# Reading Mutations in a Minibinder Against a Cupin Protein

The surface this binder covers on a cupin domain-containing protein from Stappiaceae has three parts: a proline-rich stretch near the N-terminus, a pocket lined with histidines and hydrophobic side chains, and an aromatic patch that extends onto a helix near the C-terminus.

Target sequence: MIRMSALASRLKRRLLPVDRPPDQLVGDPDAPYIFRWRLWPKNPLINAYLHNVVRADDEAALHDHPWPSVSIMLAGTIDETFAARKGEKVRKLRAGDVVLRKSRFAHRLSPVLTEPAWTLFITGPRVREWGFHCAQGWRDWKTFVEARKGGKYNGCDDP

The binder is a helical miniprotein of 63 residues.

Starting sequence: MTRENRYLREYREKNKDKPFSLEAFQAAWKEHAKKSKRKGSPMDQLEELYDMGDEDEANDLFI

In silico complex, binder last:
């Protein structure tokens, strides 16, 4: 994690305030996780999103991603719980922070509700299947969904 | 189309003749959330995308 406050400030002035509705609500209308604006049309190589992160992940299992990413914190704060060599650690991300994550980096995010988070999020090409880190091992997202299906079981539970 | 994309489409249509205001959008969203009896989560949306076979959207759902 690197602090680049001057860069973050310039990006914030260029990107905020937004002048159009989000392109996507991630989550549902009752409890969206993220409001998302695409900076250009989705493509298989590089994507850039402006995010307003408004609610924590509700899933306790850490997840990874199919692509590498860069997050640039523009405003507000997020607590990040992540897999470390010995258990889980928490770090606070705040305006000015730049975070590079490999696709295998496992985490979950919890915004600080009194300090709404705005991020520039850039993703690279898909390089793997992503999933969730269960006590018994890694599960791809499809297997996790199948185990959870209908809300009756945790996705880490055996069917 | 996910339920979330449907909400956004309806909002855009209803407000197409007005200048955009983030404050107004957020207020409308909060009123919509208060009236809804439906519970949801990113996991519920992931399950919906799984059922639709929309792997591309599923790959981008969690950040």
């Amino acid at each position: 994690m690197i602090r680049m406050s001057a860069l973050a400030s310039r990006l914030k002035r260029r990107l905020l305030p937004v002048d159009r509705p989000p392109d996507q609500l991630v989550g549902d209308p009752d409890a969206p996780y993220i409001f998302r604006w695409r900076l250009w049309p989705k493509n298989p190589l590089i994507n850039a999103y402006l995010h307003n992160v408004v609610r924590a992940d509700d899933e306790a299992a850490l997840h990874d991603h199919p692509w590498p990413s860069v997050s640039i914190m523009l405003a507000g704060t997020i607590d990040e719980t992540f897999a470390a060599r010995k258990g889980e650690k928490v770090r606070k991300l705040r305006a000015g922070d730049v975070v590079l994550r490999k696709s295998r980096f496992a985490h979950r995010l919890s915004p600080v509700l009194t300090e709404p988070a705005w991020t520039l999020f850039i993703t690279g090409p898909r390089v793997r299947e992503w999933g969730f880190h269960c006590a018994q091992g890694w599960r791809d997202w499809k297997t996790f969904v199948e185990a959870r299906k209908g809300g009756k079981y945790n996705g880490c539970d055996d069917p | 189309m996910t339920r979330e994309n449907r909400y956004l489409r309806e909002y855009r249509e209803k407000n197409k003749d007005k200048p955009f205001s983030l404050e107004a959008f957020q207020a409308a969203w909060k009123e919509h959330a208060k009236k809804s009896k439906r519970k949801g989560s990113p996991m519920d949306q992931l399950e919906e995308l799984y059922d639709m076979g929309d792997e591309d959207e599923a790959n981008d759902l969690f950040i």

All structures and binding effects described here come from computation, not from measurement. Each round compares a variant with the reference, the best design up to that point.

## Round 1: p.Glu4Trp

Glu4, in binder helix 1, rests against target Leu25 and Pro29, near the like charge of Asp28. The binder bearing p.Glu4Trp is predicted to hold the target as well as the reference and is not kept. Tryptophan removes the charge and also reaches target Tyr33, but its bulk may offset those benefits.

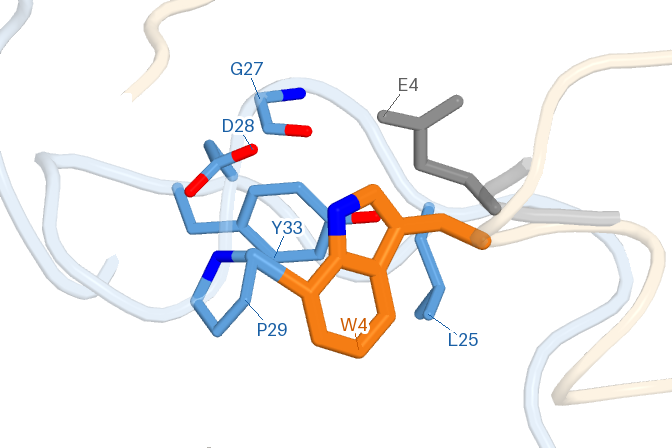
p.Glu4Trp, with the old side chain in gray, the new one in orange, and target Leu25, Asp28, Pro29 and Tyr33 in blue. Here and below, any dashes link polar atoms that lie close in one sampled model; the discussion ignores those that don't recur across predictions.

## Round 2: p.Phe62Ser

In the binder's tail, Phe62 touches target His63, Trp130 and Phe132, and its backbone hydrogen-bonds to His65. There is reason to expect that p.Phe62Ser neither strengthens nor weakens binding, so Phe62 stays. Serine retains only the Trp130 contact, and the contacts do not explain this tolerance.

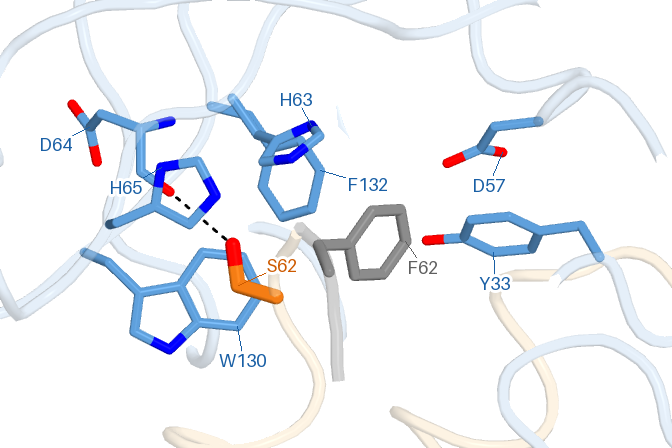
p.Phe62Ser beside target His63, His65, Trp130 and Phe132.

## Round 3: p.Trp29Phe

Trp29, in binder helix 2, lies against target Pro29, Pro32 and Phe35 and hydrogen-bonds to the Pro29 backbone. After p.Trp29Phe, predicted affinity is about the same, and the reference stands. Phenylalanine loses the bond but keeps the packing and adds target Leu25, suggesting that the bond is dispensable.

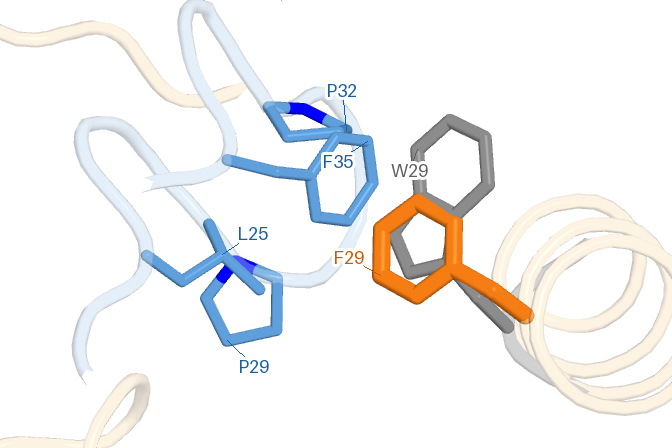
p.Trp29Phe with target Leu25, Pro29, Pro32 and Phe35.

## Round 4: p.Ile63Gln

The binder's terminal Ile63 sits in the pocket among target Ile34, His51, Leu109 and Phe121, also held by backbone hydrogen bonds. Against the reference, p.Ile63Gln is computed to be equivalent and is set aside. Glutamine loses Ile34 but hydrogen-bonds to His51, plausibly an even trade in a partly polar pocket.

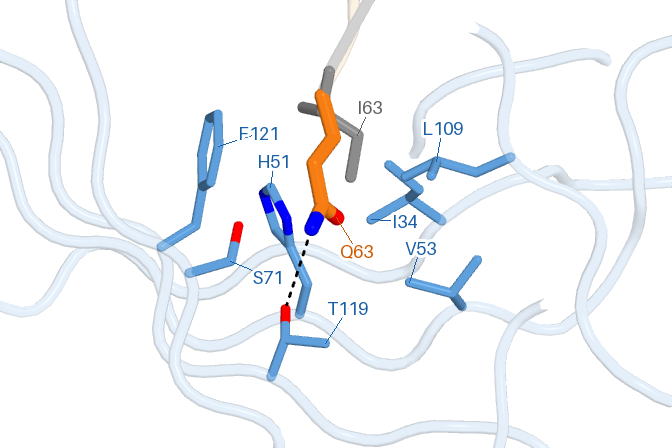
p.Ile63Gln among target Ile34, His51, Leu109 and Phe121.

## Round 5: p.Pro42Gln

Pro42, in the loop before binder helix 3, leans on target Tyr33. In the model, p.Pro42Gln likely leaves complex formation unaffected, so proline remains. Glutamine touches both Tyr33 and target Val26, so the rigid proline ring seems unnecessary.

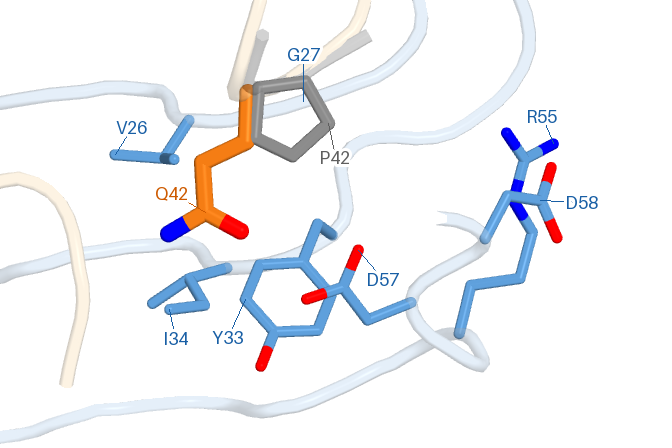
p.Pro42Gln near target Val26 and Tyr33.

## Round 6: p.Asn5Leu

Asn5, in binder helix 1, only grazes target Gln24. The modelled p.Asn5Leu variant looks neither better nor worse than the reference and is dropped. Leucine just brushes target Asp23 and Gln24, probably burying too little surface to matter.

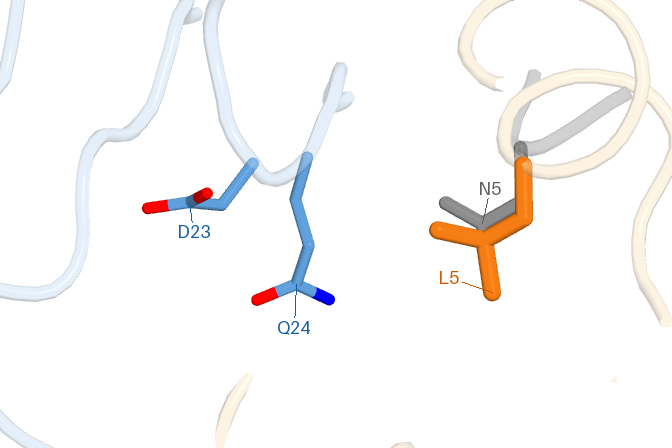
p.Asn5Leu beside target Asp23 and Gln24.

## Round 7: p.Leu46Arg and p.Glu57Gly

Leu46, in binder helix 3, nestles against target Trp130, Phe132, Trp141 and Val145. Glu57, in binder helix 4, forms salt bridges with target Arg38 and Lys42 and hydrogen-bonds to Gln24. The binder bearing p.Leu46Arg and p.Glu57Gly is predicted to bind less well than the reference, so neither is kept.

Arginine touches only Trp130, and glycine makes no lasting contact. A charge on the hydrophobic patch, the lost salt bridges or a helix loosened by glycine could each be responsible.

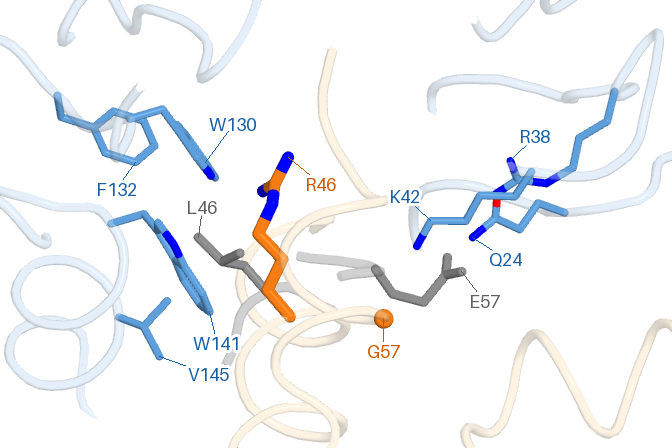
p.Leu46Arg and p.Glu57Gly with target Arg38, Lys42, Trp130, Phe132 and Trp141.

## Round 8: p.Tyr11Leu

Tyr11, in binder helix 1, lies against target Pro21. There is reason to expect about the same binding with p.Tyr11Leu, and tyrosine stays. Leucine has no stable partner, while binder Asn5 gains a hydrogen bond to the target Leu25 backbone. The lost contact may be minor or compensated.

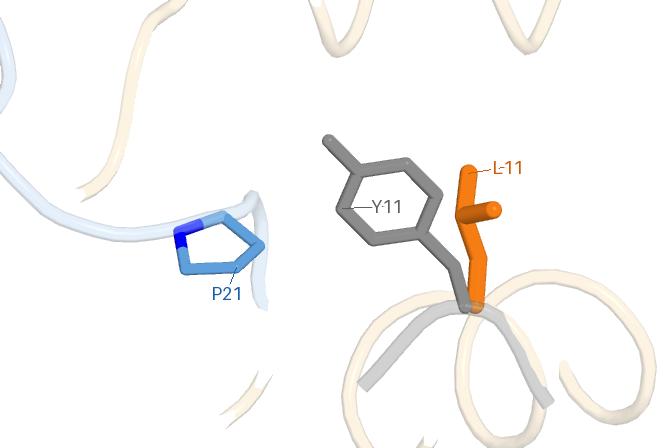
p.Tyr11Leu next to target Pro21.

## Round 9: p.Tyr50Arg

Tyr50, in binder helix 3, covers target Trp141, Lys142, Val145 and Glu146, hydrogen-bonding to the glutamate. After p.Tyr50Arg, computed affinity is essentially unchanged, and the reference stands. Arginine still lies along Trp141 and Val145 and forms a salt bridge with Glu146, apparently reproducing tyrosine's mix of nonpolar body and polar tip.

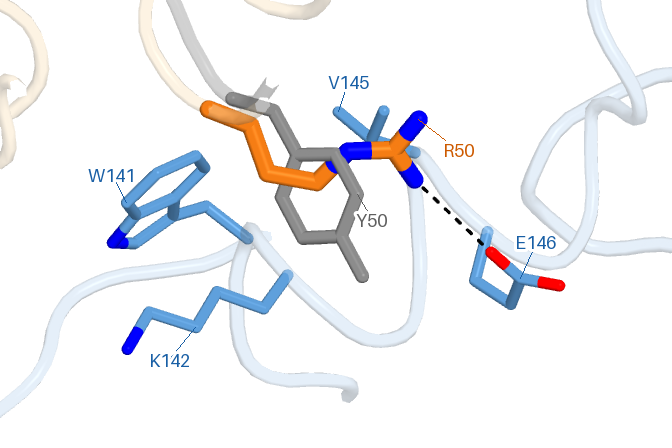
p.Tyr50Arg with target Trp141, Lys142, Val145 and Glu146.

## Round 10: p.Met43Tyr

Met43, at the start of binder helix 3, contacts target Glu59, Phe132, Phe144 and Arg148. Against the reference, p.Met43Tyr gives stronger predicted binding, and this variant becomes the new reference. Tyrosine touches the same residues, so the contacts alone do not explain the gain. A rigid ring may fit the neighbouring phenylalanines better than flexible methionine does.

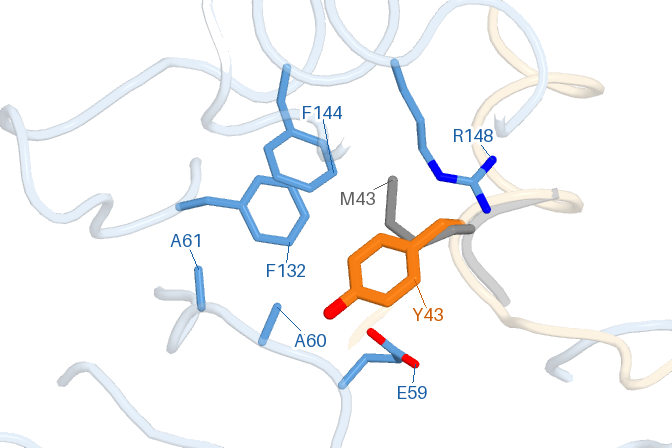
p.Met43Tyr among target Glu59, Phe132, Phe144 and Arg148.

## Round 11: p.Glu55Asp and p.Asp56Leu

In binder helix 4, Glu55 touches target Trp141 and forms a salt bridge with Lys142, while binder Asp56 hydrogen-bonds through its backbone to target Lys42. Together, p.Glu55Asp and p.Asp56Leu are expected to leave complex formation unaffected and are not adopted. These interactions persist, probably because aspartate keeps the charge and a backbone bond needs no particular side chain.

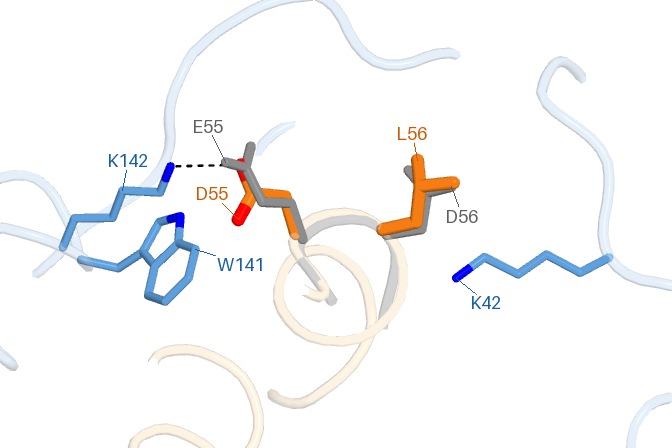
p.Glu55Asp and p.Asp56Leu with target Lys42, Trp141 and Lys142.

## Round 12: p.Glu4Lys

In the current reference, binder Glu4 rests on target Leu25. The modelled p.Glu4Lys variant looks like a worse binder than the reference and is discarded. Lysine adds contacts with target Gly27 and Asp28, including a hydrogen bond to the Gly27 backbone. These do not explain the decline, but they show that extra contacts need not help.

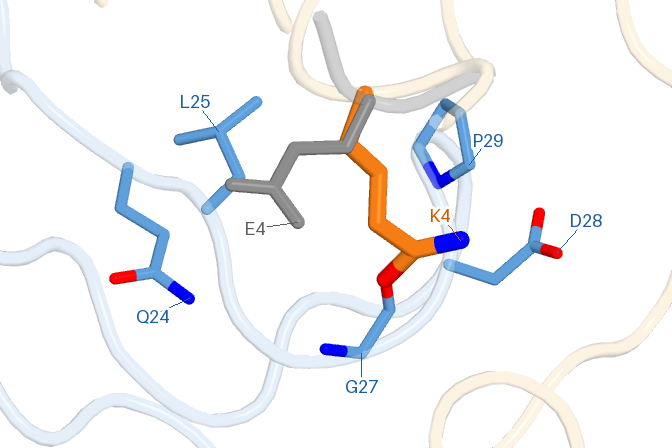
p.Glu4Lys near target Leu25, Gly27 and Asp28.

## Round 13: p.Glu4Ala

Binder Glu4, still against target Leu25, now becomes alanine. The binder bearing p.Glu4Ala is predicted to grip the target better than the reference, and the mutation is carried forward with p.Met43Tyr.

Alanine only skims target Leu25, Gly27 and Pro29, but binder Tyr7 and Trp29 gain interactions with target Pro29, and binder Ala33 meets target Asp30. Since neither tryptophan nor lysine helps here, small size may be what lets the surrounding helices settle.

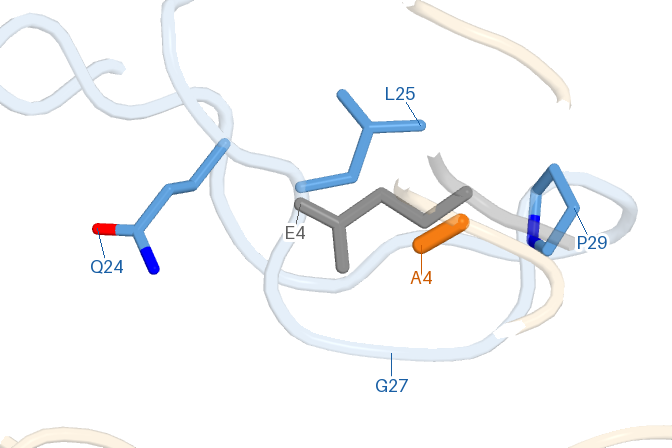
p.Glu4Ala near target Leu25, Gly27 and Pro29.

## Round 14: p.Tyr11Met and p.Phe20Asn

Binder Tyr11 touches target Pro21, and Phe20, in the following binder loop, spans target Val18 through Pro21. There is reason to expect that p.Tyr11Met with p.Phe20Asn weakens binding, so the reference stands. Methionine makes no persistent contact, and asparagine keeps only Pro21. Because leucine is tolerated at position 11, losing the Phe20 ring is the likelier cause, though no variant isolates it.

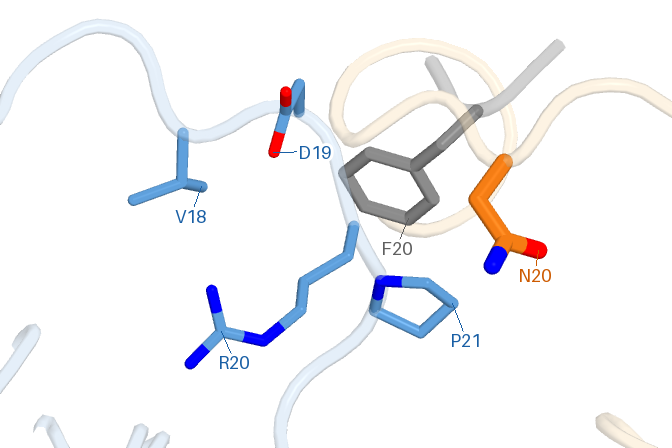
p.Phe20Asn along target Val18, Asp19, Arg20 and Pro21.

## Round 15: p.Asp44Phe and p.Ile63Trp

Asp44, in binder helix 3, forms a salt bridge with target Arg148, while binder Ile63 occupies the pocket. After p.Asp44Phe and p.Ile63Trp, predicted affinity is about the same, and neither is retained. Phenylalanine gives up the salt bridge, whereas tryptophan keeps the pocket contacts and adds target Tyr33 and Val53. The effects may cancel, or both may be small.

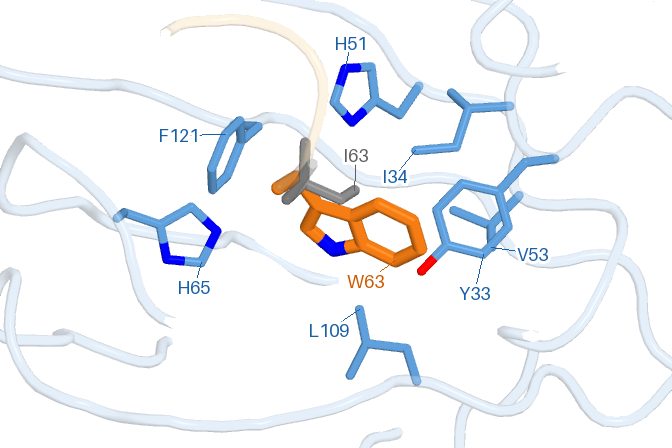
p.Ile63Trp among target Tyr33, Ile34, His51, Val53, Leu109 and Phe121.

## Round 16: p.Trp29Leu and p.Leu46Val

Binder Trp29 touches target Pro32 and Phe35 and hydrogen-bonds to the Pro29 backbone. Binder Leu46 meets target Trp130, Phe132, Trp141 and Val145. In the model, p.Trp29Leu with p.Leu46Val likely favors complex formation, and both are carried forward.

Leucine contacts target Pro29 and Phe35, and valine keeps Trp130 and Trp141. Binder Leu22 and Gln26 now reach target Phe35, and binder Phe25 reaches target Leu25. Smaller hydrophobic side chains may let helix 2 seat more closely, but neither mutation can be credited alone.

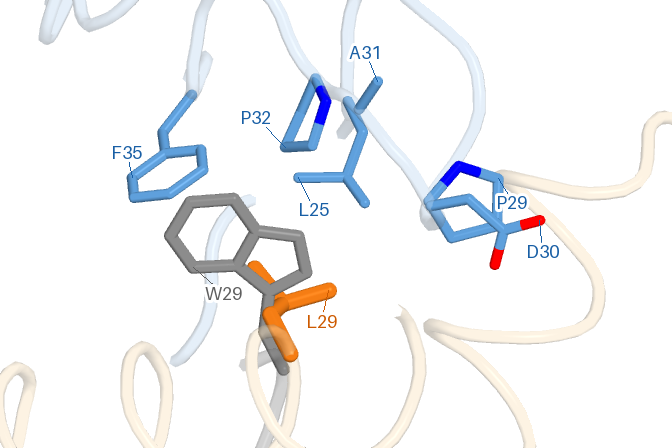
p.Trp29Leu with target Leu25, Pro29, Pro32 and Phe35.

## What the target wants from a binder

The best design in the series combines p.Glu4Ala, p.Trp29Leu, p.Met43Tyr and p.Leu46Val. Its predicted binding is far better than that of the starting design, and its interface is modelled with confidence.

Final sequence: MTRANRYLREYREKNKDKPFSLEAFQAALKEHAKKSKRKGSPYDQVEELYDMGDEDEANDLFI

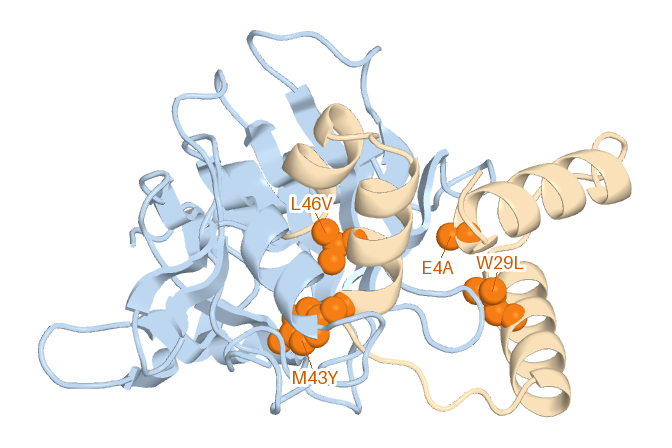
The whole final complex, with the target in pale blue, the binder in pale orange and the side chains that differ from the start as orange spheres.

On the aromatic patch, the predictions favor tyrosine at binder position 43, which in the final model lies against target Phe132 and Phe144 and hydrogen-bonds to the Ala61 backbone. Position 46 suits a compact hydrophobic residue, and position 50 accepts tyrosine or arginine.

Along the proline-rich stretch, they favor a small residue at binder position 4 and keeping the ring at 20. Position 29 suits a hydrophobic side chain, with leucine preferred when paired with valine at 46. In the pocket, binder position 63 tolerates isoleucine, glutamine or tryptophan, each retaining backbone hydrogen bonds to target histidines. An acidic residue at binder position 57, facing target Arg38 and Lys42, appears worth keeping.

The predictions argue against lysine at binder position 4, arginine at 46 combined with glycine at 57, and methionine at 11 combined with asparagine at 20. Overall, they seem to reward how well a side chain fits with its neighbours more than how much of the target it reaches.